Target, a bacterial acylphosphatase: MITRFRLHIQGKVQGVFYRKSAQIHALSLNLKGWVRNLPDGSVEAEIEGDPEACQAMIQWCRQGPPMAQIRDVAVEEIPVCGDTQFIVRK

Starting binder, a 68-residue minibinder: GPAVTDEDKREVREILAGLSDDQLRNIYAYFSRLYQAAPRRGIRGRIARAWYDYVRREALRVLRERAQ

In silico complex, binder last:
Amino acid sequence: MITRFRLHIQGKVQGVFYRKSAQIHALSLNLKGWVRNLPDGSVEAEIEGDPEACQAMIQWCRQGPPMAQIRDVAVEEIPVCGDTQFIVRK
Amino acid sequence: GPAVTDEDKREVREILAGLSDDQLRNIYAYFSRLYQAAPRRGIRGRIARAWYDYVRREALRVLRERAQ
């Protein structure tokens, strides 16, 4: 069973290694999708894969790398897309 | 899987250059723990270790430069 989620991550989350750290963590969980910076200073991601791996990734996103300060992580389940990689996106 | 790219390296160097010595020591310690804990086998483990190693070594390099 494969699930997909959209994440909106707010706080001090840009310029703190968030995107690359998320990419590395998603790969360790065999997740696909992407992560990007938004113009308002937040981070957006979509993650796809095993339901338990998605939940682990969501929990990691609430912690982030050491310099991140997470205010909120909004999570929405969305239709599966069939991504084959996890990329840092523009 | 994503290797440490030239763009990644530029961002690391820019971020680390703006940190205090205490922040650099915290970064070094954090990424050193991740490096030591990461799987030694498999492509995903190797990619993760390469990233952690790059950041921790750069943090140490900056600290050493500042101490000179």
């Amino acid at each position: 069973m494969i699930t997909r989620f959209r994440l909106h991550i707010q706080g001090k989350v840009q310029g703190v290694f968030y995107r690359k750290s998320a990419q590395i963590h998603a790969l360790s969980l065999n997740l696909k999708g992407w992560v990007r910076n938004l113009p308002d200073g937040s981070v957006e991601a979509e993650i796809e894969g095993d339901p338990e791996a998605c939940q682990a990734m969501i929990q990691w996103c609430r912690q982030g790398p050491p310099m991140a300060q997470i205010r909120d992580v909004a999570v929405e389940e969305i239709p599966v897309c069939g991504d084959t990689q996890f990329i840092v996106r523009k | 899987g994503p290797a440490v790219t030239d763009e990644d390296k530029r961002e690391v160097r820019e971020i680390l250059a703006g940190l205090s010595d205490d922040q650099l020591r915290n970064i070094y310690a954090y990424f050193s723990r991740l490096y030591q804990a990461a799987p030694r086998r498999g492509i995903r483990g190797r990619i993760a270790r390469a990233w952690y190693d790059y950041v921790r070594r750069e943090a140490l390099r900056v600290l050493r430069e500042r101490a000179q």

The target site combines helical residues (Arg19, Lys20, Ser21, Ile24, Leu27) with loop residues (Gly15 to Phe17, Asn30, Gly64 to Met67). The binder meets it with three helices and adjoining loops. Every structure and binding effect described here is computed, not measured.

Each trial makes substitutions in the template, the best binder so far, and is compared with it.

## Trial 1

The substitutions are tyrosine 30 to phenylalanine and tryptophan 51 to tyrosine. Tyr30 rests on target Pro66, while Trp51 spans target Phe17, Lys20 and Ile24. Predicted affinity is about unchanged, and the template stays. Binder Phe30 keeps the proline contact. Tyr51 loses target Phe17 but retains the other two, so a smaller aromatic ring seems tolerable here.

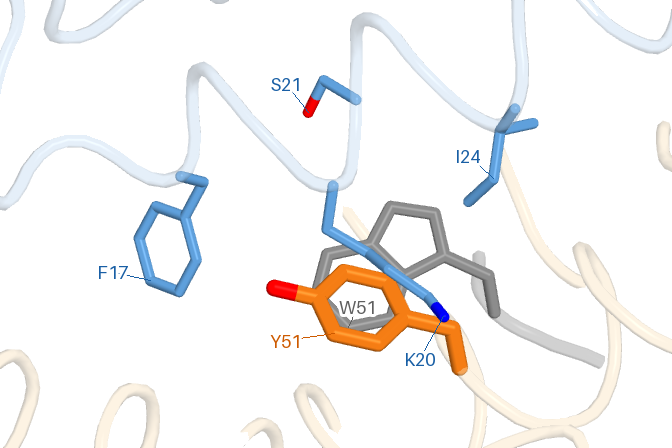
Tryptophan 51 to tyrosine near target Phe17, Lys20 and Ile24, with the old side chain gray, the new one orange and target residues blue. Each close-up shows one of several predicted models, with close polar atoms joined by dashes; the discussion ignores those that don't recur across predictions.

## Trial 2

Aspartate 8 to leucine is paired with tyrosine 30 to phenylalanine. Asp8 forms a salt bridge with target Lys20, and Tyr30 contacts target Pro66. Predicted affinity decreases sharply, and no reliable binding arrangement emerges. Leucine cannot pair with lysine's charge, a plausible cause, although neither substitution is tested alone.

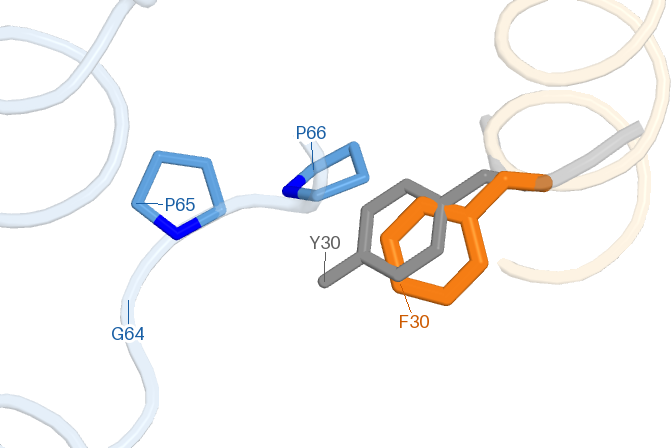
Tyrosine 30 to phenylalanine near target Pro66, with the variant overlaid on the template's pose.

## Trial 3

This trial changes leucine 19 to tyrosine and arginine 41 to asparagine, both in loops. Leu19 lies against target Met67, whereas Arg41 has no lasting target contact. The calculation favors the pair, which enters the template. Binder Tyr19 keeps Met67 and adds a hydrogen bond to the backbone of target Gly15, and binder Gln23 now reaches Met67. Asn41 stays off the interface. Tyrosine's combination of a ring for packing and a hydroxyl for bonding probably helps, though its effect is not isolated.

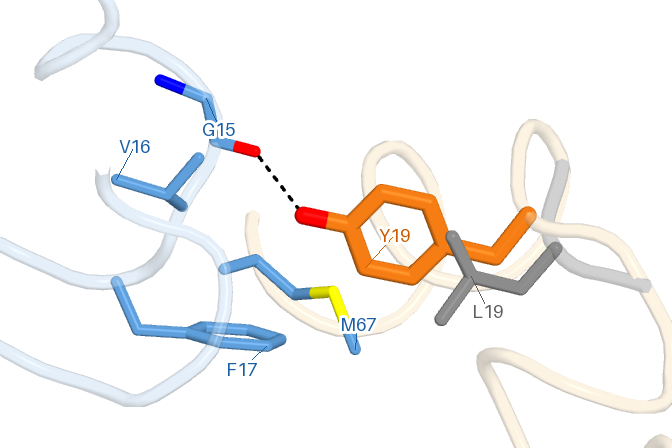
Leucine 19 to tyrosine near target Gly15 and Met67.

## Trial 4

Isoleucine 27 to leucine accompanies tyrosine 52 to arginine. The original side chains touch target Met67 and Ile24, respectively. The result is computed to be strongly unfavorable. Binder Leu27 shifts to target Phe17, Arg52 finds no stable partner, and binder Tyr19 loses its hydrogen bond to Gly15. A flexible, charged side chain may be a poor replacement for a ring covering nonpolar Ile24.

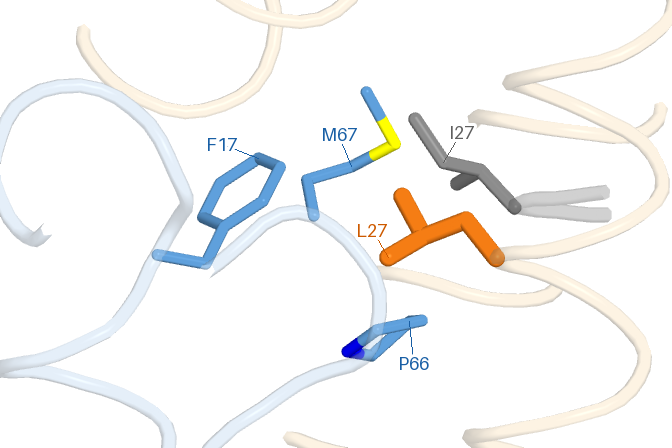
Isoleucine 27 to leucine near target Phe17, Pro66 and Met67.

## Trial 5

Here the substitutions are asparagine 26 to glutamate and arginine 44 to lysine. Asn26 touches target Met67. Arg44 lies against target Leu27 and Asn30, hydrogen-bonding to the latter. Predicted affinity increases, and this variant becomes the template. Glu26 retains Met67, while Lys44 keeps Leu27 and the hydrogen bond but no longer packs against Asn30. These contacts do not explain the gain.

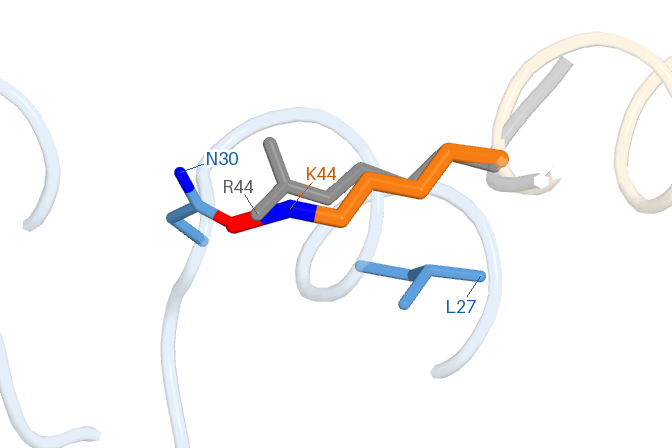
Arginine 44 to lysine near target Leu27 and Asn30.

## Trial 6

Tyrosine 30 to phenylalanine is combined with valine 55 to phenylalanine. Tyr30 sits on target Pro66 and Val55 on target Phe17. The calculation strongly disfavors the combination. Both contacts persist, and Phe55 also reaches target Lys20. However, binder Trp51 loses Phe17, and Lys20 loses its hydrogen bond with binder Ala3 and its packing with binder Asp8. The larger ring at 55 may crowd its neighbors.

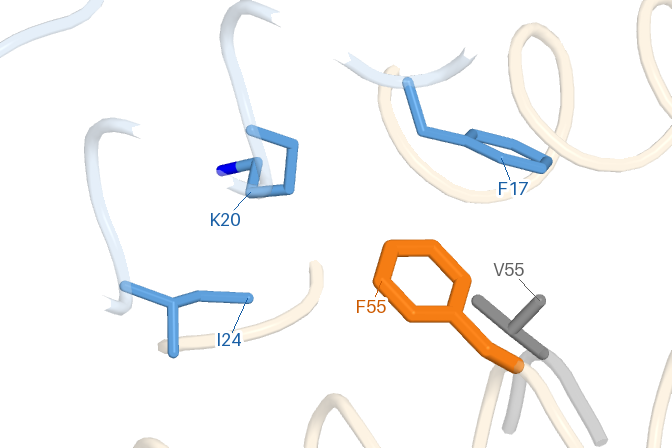
Valine 55 to phenylalanine near target Phe17, Lys20 and Ile24.

## Trial 7

The changes are aspartate 8 to asparagine, at the salt bridge with target Lys20, and isoleucine 27 to leucine, beside target Met67. Predicted affinity decreases. Binder Leu27 touches both Met67 and Phe17 of the target, but Asn8 makes no persistent contact. The salt bridge from binder Glu11 to target Arg19 also disappears. Since asparagine resembles aspartate in size, the missing charge is a likely contributor.

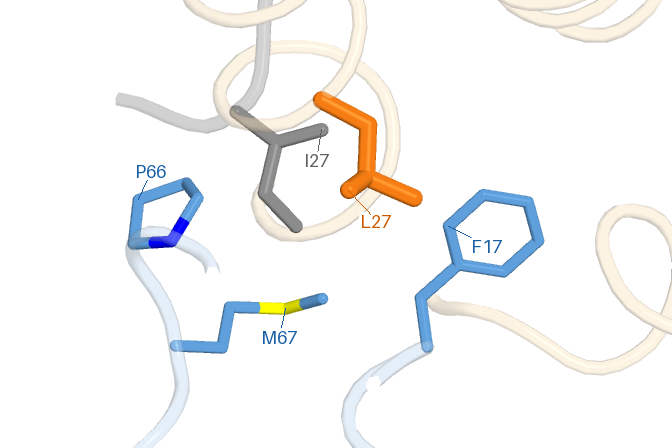
Isoleucine 27 to leucine near target Phe17 and Met67.

## Trial 8

Isoleucine 15 to arginine comes with lysine 44 to leucine. Ile15 covers target Gly15 and Phe17, and Lys44 touches target Leu27 while hydrogen-bonding to target Asn30. This pair is computed to be unfavorable. Binder Arg15 keeps both contacts, and Leu44 keeps only the leucine. Losing the hydrogen bond may matter, as may placing a charge beside Phe17.

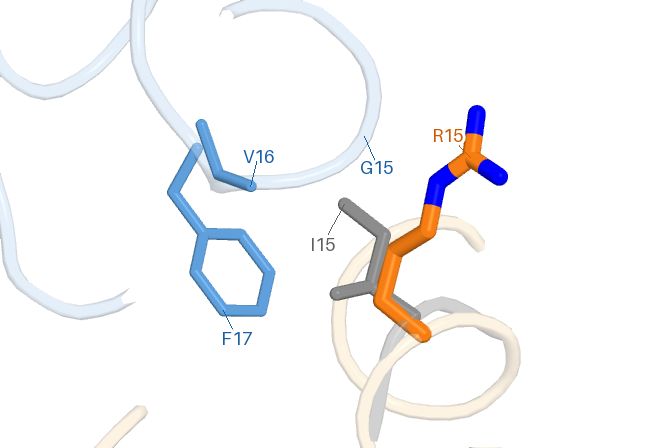
Isoleucine 15 to arginine near target Gly15 and Phe17.

## Trial 9

This trial makes glutamine 23 to tyrosine and isoleucine 47 to leucine, at residues contacting target Met67 and Leu27, respectively. A large decrease in predicted affinity follows. Tyr23 keeps Met67, but binder Glu26 loses it, and Leu47 only grazes target Ile24 and Leu27. The ring may displace Glu26, and leucine's different branching may loosen the fit.

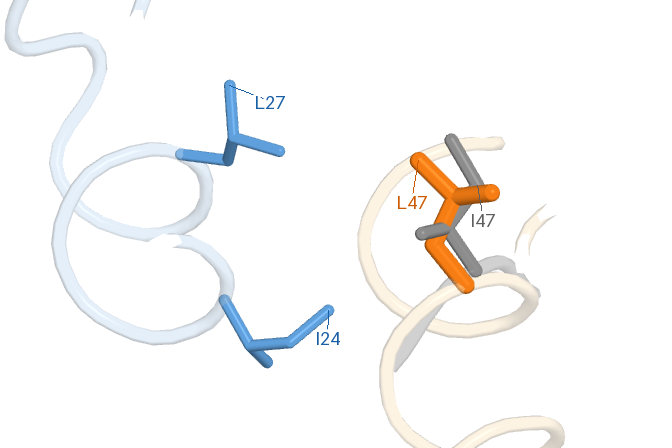
Isoleucine 47 to leucine near target Ile24 and Leu27.

## Trial 10

Isoleucine 15 to asparagine is tried with glutamate 26 to arginine. Ile15 contacts target Gly15 and Phe17, and Glu26 contacts target Met67. The calculation shows no clear preference, so the template is kept. Both new residues retain these partners. Position 15 apparently accepts a compact polar side chain, and position 26 a reversed charge.

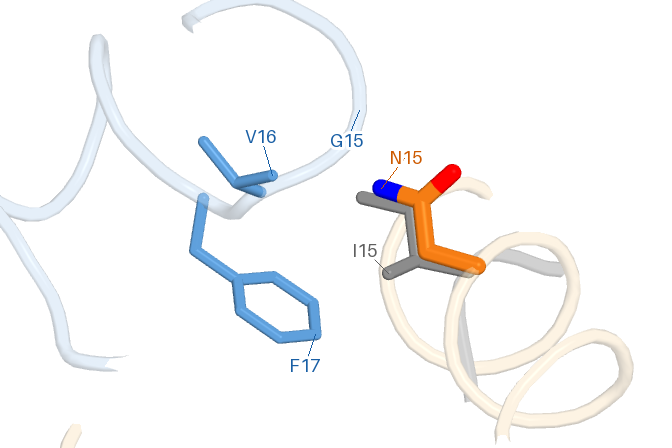
Isoleucine 15 to asparagine near target Gly15 and Phe17.

## Trial 11

The substitutions are isoleucine 15 to leucine and tryptophan 51 to valine. Both original residues touch target Phe17, with Ile15 also on target Gly15 and Trp51 on target Lys20 and Ile24. Predicted affinity decreases markedly. Binder Leu15 preserves its contacts, but Val51 and binder Val55 both lose Phe17, and binder Phe31 loses target Pro66. Valine is probably too small to fill the space of an aromatic ring.

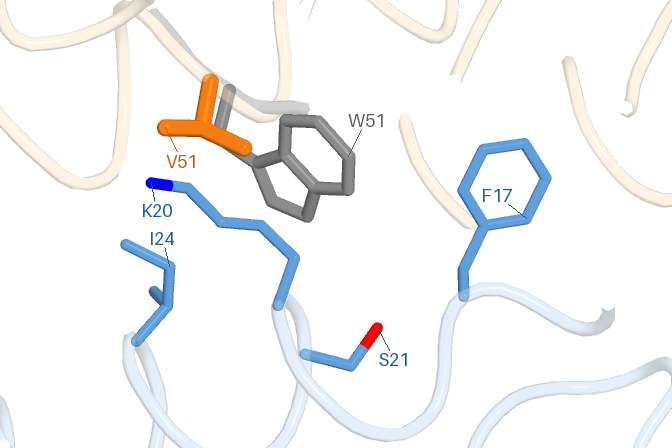
Tryptophan 51 to valine near target Phe17, Lys20 and Ile24.

## Trial 12

Valine 12 to leucine joins tyrosine 30 to phenylalanine. Val12 touches target Phe17, and Tyr30 touches target Pro66. The variant is heavily disfavored by the calculation. Both contacts survive, although binder Val55 loses Phe17. The longer leucine may disturb packing around that ring, but the contacts hardly account for so large an effect.

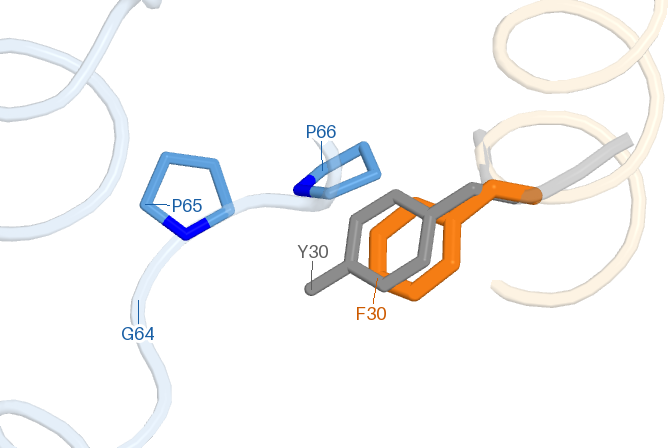
Tyrosine 30 to phenylalanine near target Gly64, Pro65 and Pro66.

## Trial 13

This trial pairs isoleucine 15 to tryptophan with isoleucine 47 to leucine. Ile15 lies over target Gly15 and Phe17, and Ile47 against target Leu27. The pair is computed to be highly unfavorable. Leu47 keeps its partner, while Trp15 trades Gly15 for target Val16. Binder Glu11 loses its salt bridge, binder Ala3 loses its hydrogen bond, and binder Lys44 sits near the like-charged target Lys32. Tryptophan's bulk may push the first helix out of position.

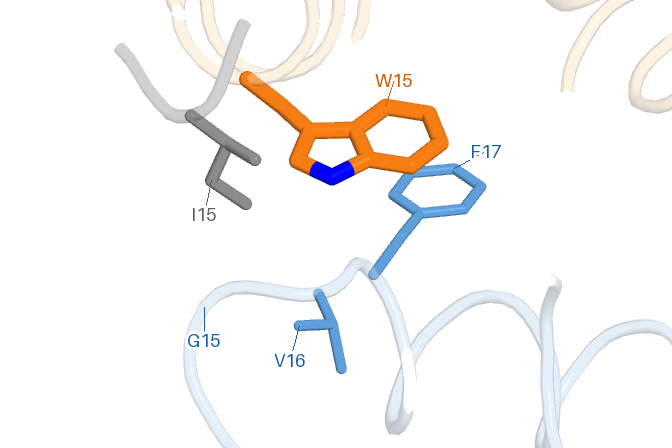
Isoleucine 15 to tryptophan near target Gly15, Val16 and Phe17.

## Trial 14

Glutamine 23 to phenylalanine is made alongside tryptophan 51 to glutamate. Gln23 contacts target Met67, and Trp51 bridges target Phe17, Lys20 and Ile24. Predicted affinity decreases steeply, with no dependable model of the complex. A carboxylate probably suits the nonpolar surface of Phe17 and Ile24 poorly, even with Lys20 nearby. The ring at 23 could also contribute.

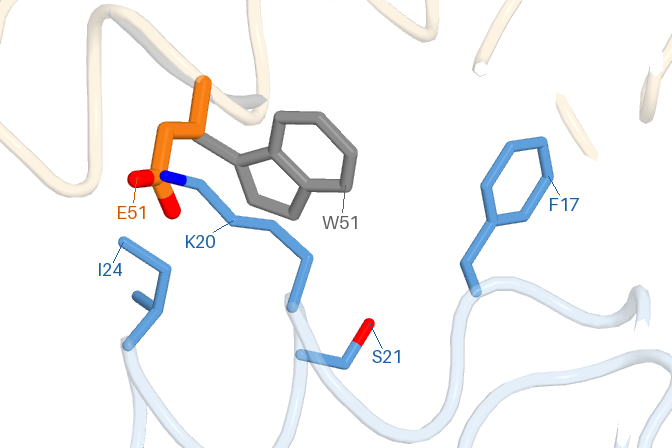
Tryptophan 51 to glutamate near target Phe17, Lys20 and Ile24, with the variant overlaid on the template's pose.

## Trial 15

The changes are glutamate 11 to lysine and alanine 48 to glycine. Glu11 forms a salt bridge with target Arg19, and Ala48 just brushes target Ile24. The calculation disfavors this variant. Gly48 remains marginal, while Lys11 puts a positive charge beside Arg19. Repulsion is the likely explanation, though glycine may also destabilize the third helix.

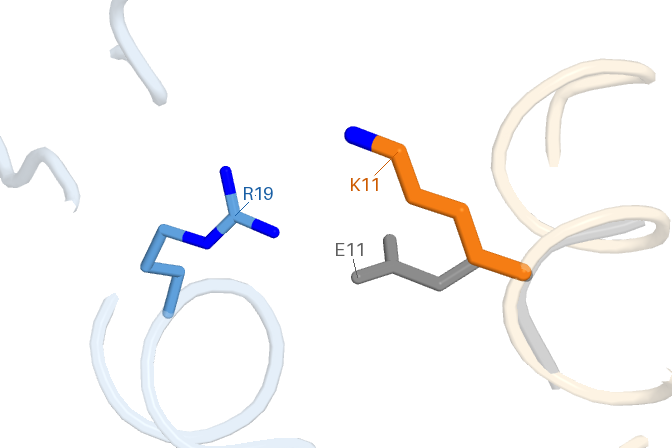
Glutamate 11 to lysine near target Arg19.

## Trial 16

Alanine 3 to proline accompanies glutamate 26 to lysine. Ala3 makes a backbone hydrogen bond with target Lys20, and Glu26 rests on target Met67. Predicted affinity holds about level, and neither substitution is carried forward. Both contacts remain. Proline still offers a backbone carbonyl, and position 26 probably meets methionine through its carbon chain, whichever charge it carries.

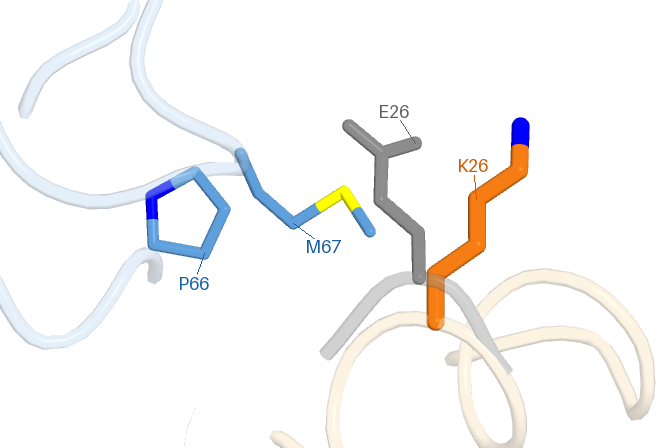
Glutamate 26 to lysine near target Pro66 and Met67.

## Trial 17

Valine 12 to leucine is combined with tryptophan 51 to tyrosine. Both original residues contact target Phe17, and Trp51 also covers target Lys20 and Ile24. The outcome is computed to be unfavorable. Leu12 keeps Phe17, whereas Tyr51 loses it and gains a hydrogen bond to target Ser21. Tyr51 appears in the neutral trial 1 and Leu12 in the unfavorable trial 12, which points tentatively to the leucine.

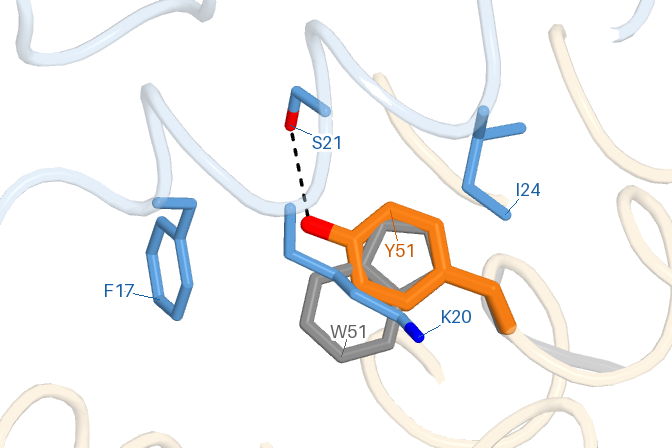
Tryptophan 51 to tyrosine near target Phe17, Lys20, Ser21 and Ile24.

## Trial 18

The substitutions are glutamate 11 to threonine and lysine 44 to arginine. Glu11 pairs with target Arg19, while Lys44 touches target Leu27 and hydrogen-bonds to target Asn30. Predicted affinity decreases. Thr11 has no regular partner. Arg44 keeps both interactions and adds packing against Asn30, but approaches positively charged target Lys32. The lost salt bridge and this repulsion may both contribute.

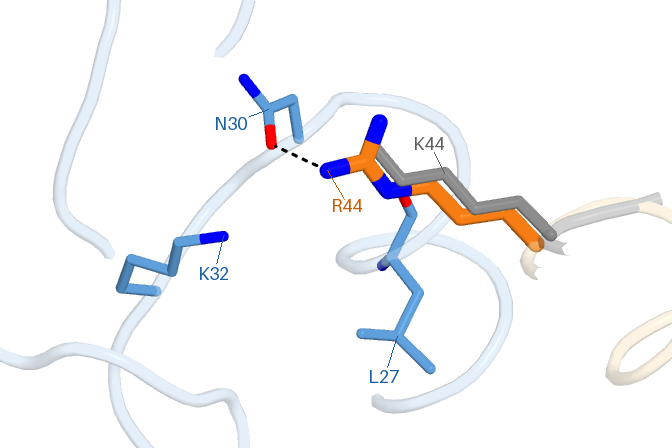
Lysine 44 to arginine near target Leu27, Asn30 and Lys32.

## Final design and target preferences

The best design is the template from trial 5: GPAVTDEDKREVREILAGYSDDQLREIYAYFSRLYQAAPRNGIKGRIARAWYDYVRREALRVLRERAQ

It carries leucine 19 to tyrosine, asparagine 26 to glutamate, arginine 41 to asparagine and arginine 44 to lysine. Its interface is confidently modelled, and its predicted affinity exceeds that of the starting binder.

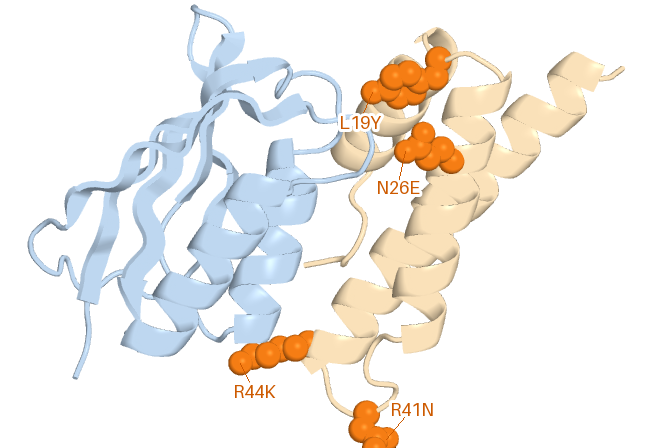
The final complex, with the target pale blue, the binder pale orange and side chains that differ from the start as orange spheres.

All substitutions come in pairs, so preferences at single positions are inferences. The predictions favor close nonpolar packing around target Phe17, supplied by binder Val12, Ile15, Leu16, Phe31, Trp51 and Val55. Position 51 appears to need an aromatic ring, which also covers target Lys20 and Ile24. Acidic residues at binder positions 8 and 11 complement target Lys20 and Arg19.

On one side, the predictions favor binder Tyr19 bonding to the backbone of target Gly15, with binder Gln23 and Ile27 on target Met67 and binder Tyr30 on target Pro66. On the other, they favor binder Ile47 on target Leu27, binder Tyr52 on target Ile24, and binder Lys44 bonding to target Asn30. Binder position 26 tolerates either charge, and position 3 accepts proline.

The calculations disfavor variants that remove either acidic charge, put valine or glutamate at 51, or replace isoleucine with leucine at 27 or 47. They also argue against extra bulk at binder positions 12, 15, 23 and 55, even where the larger side chain still touches the target.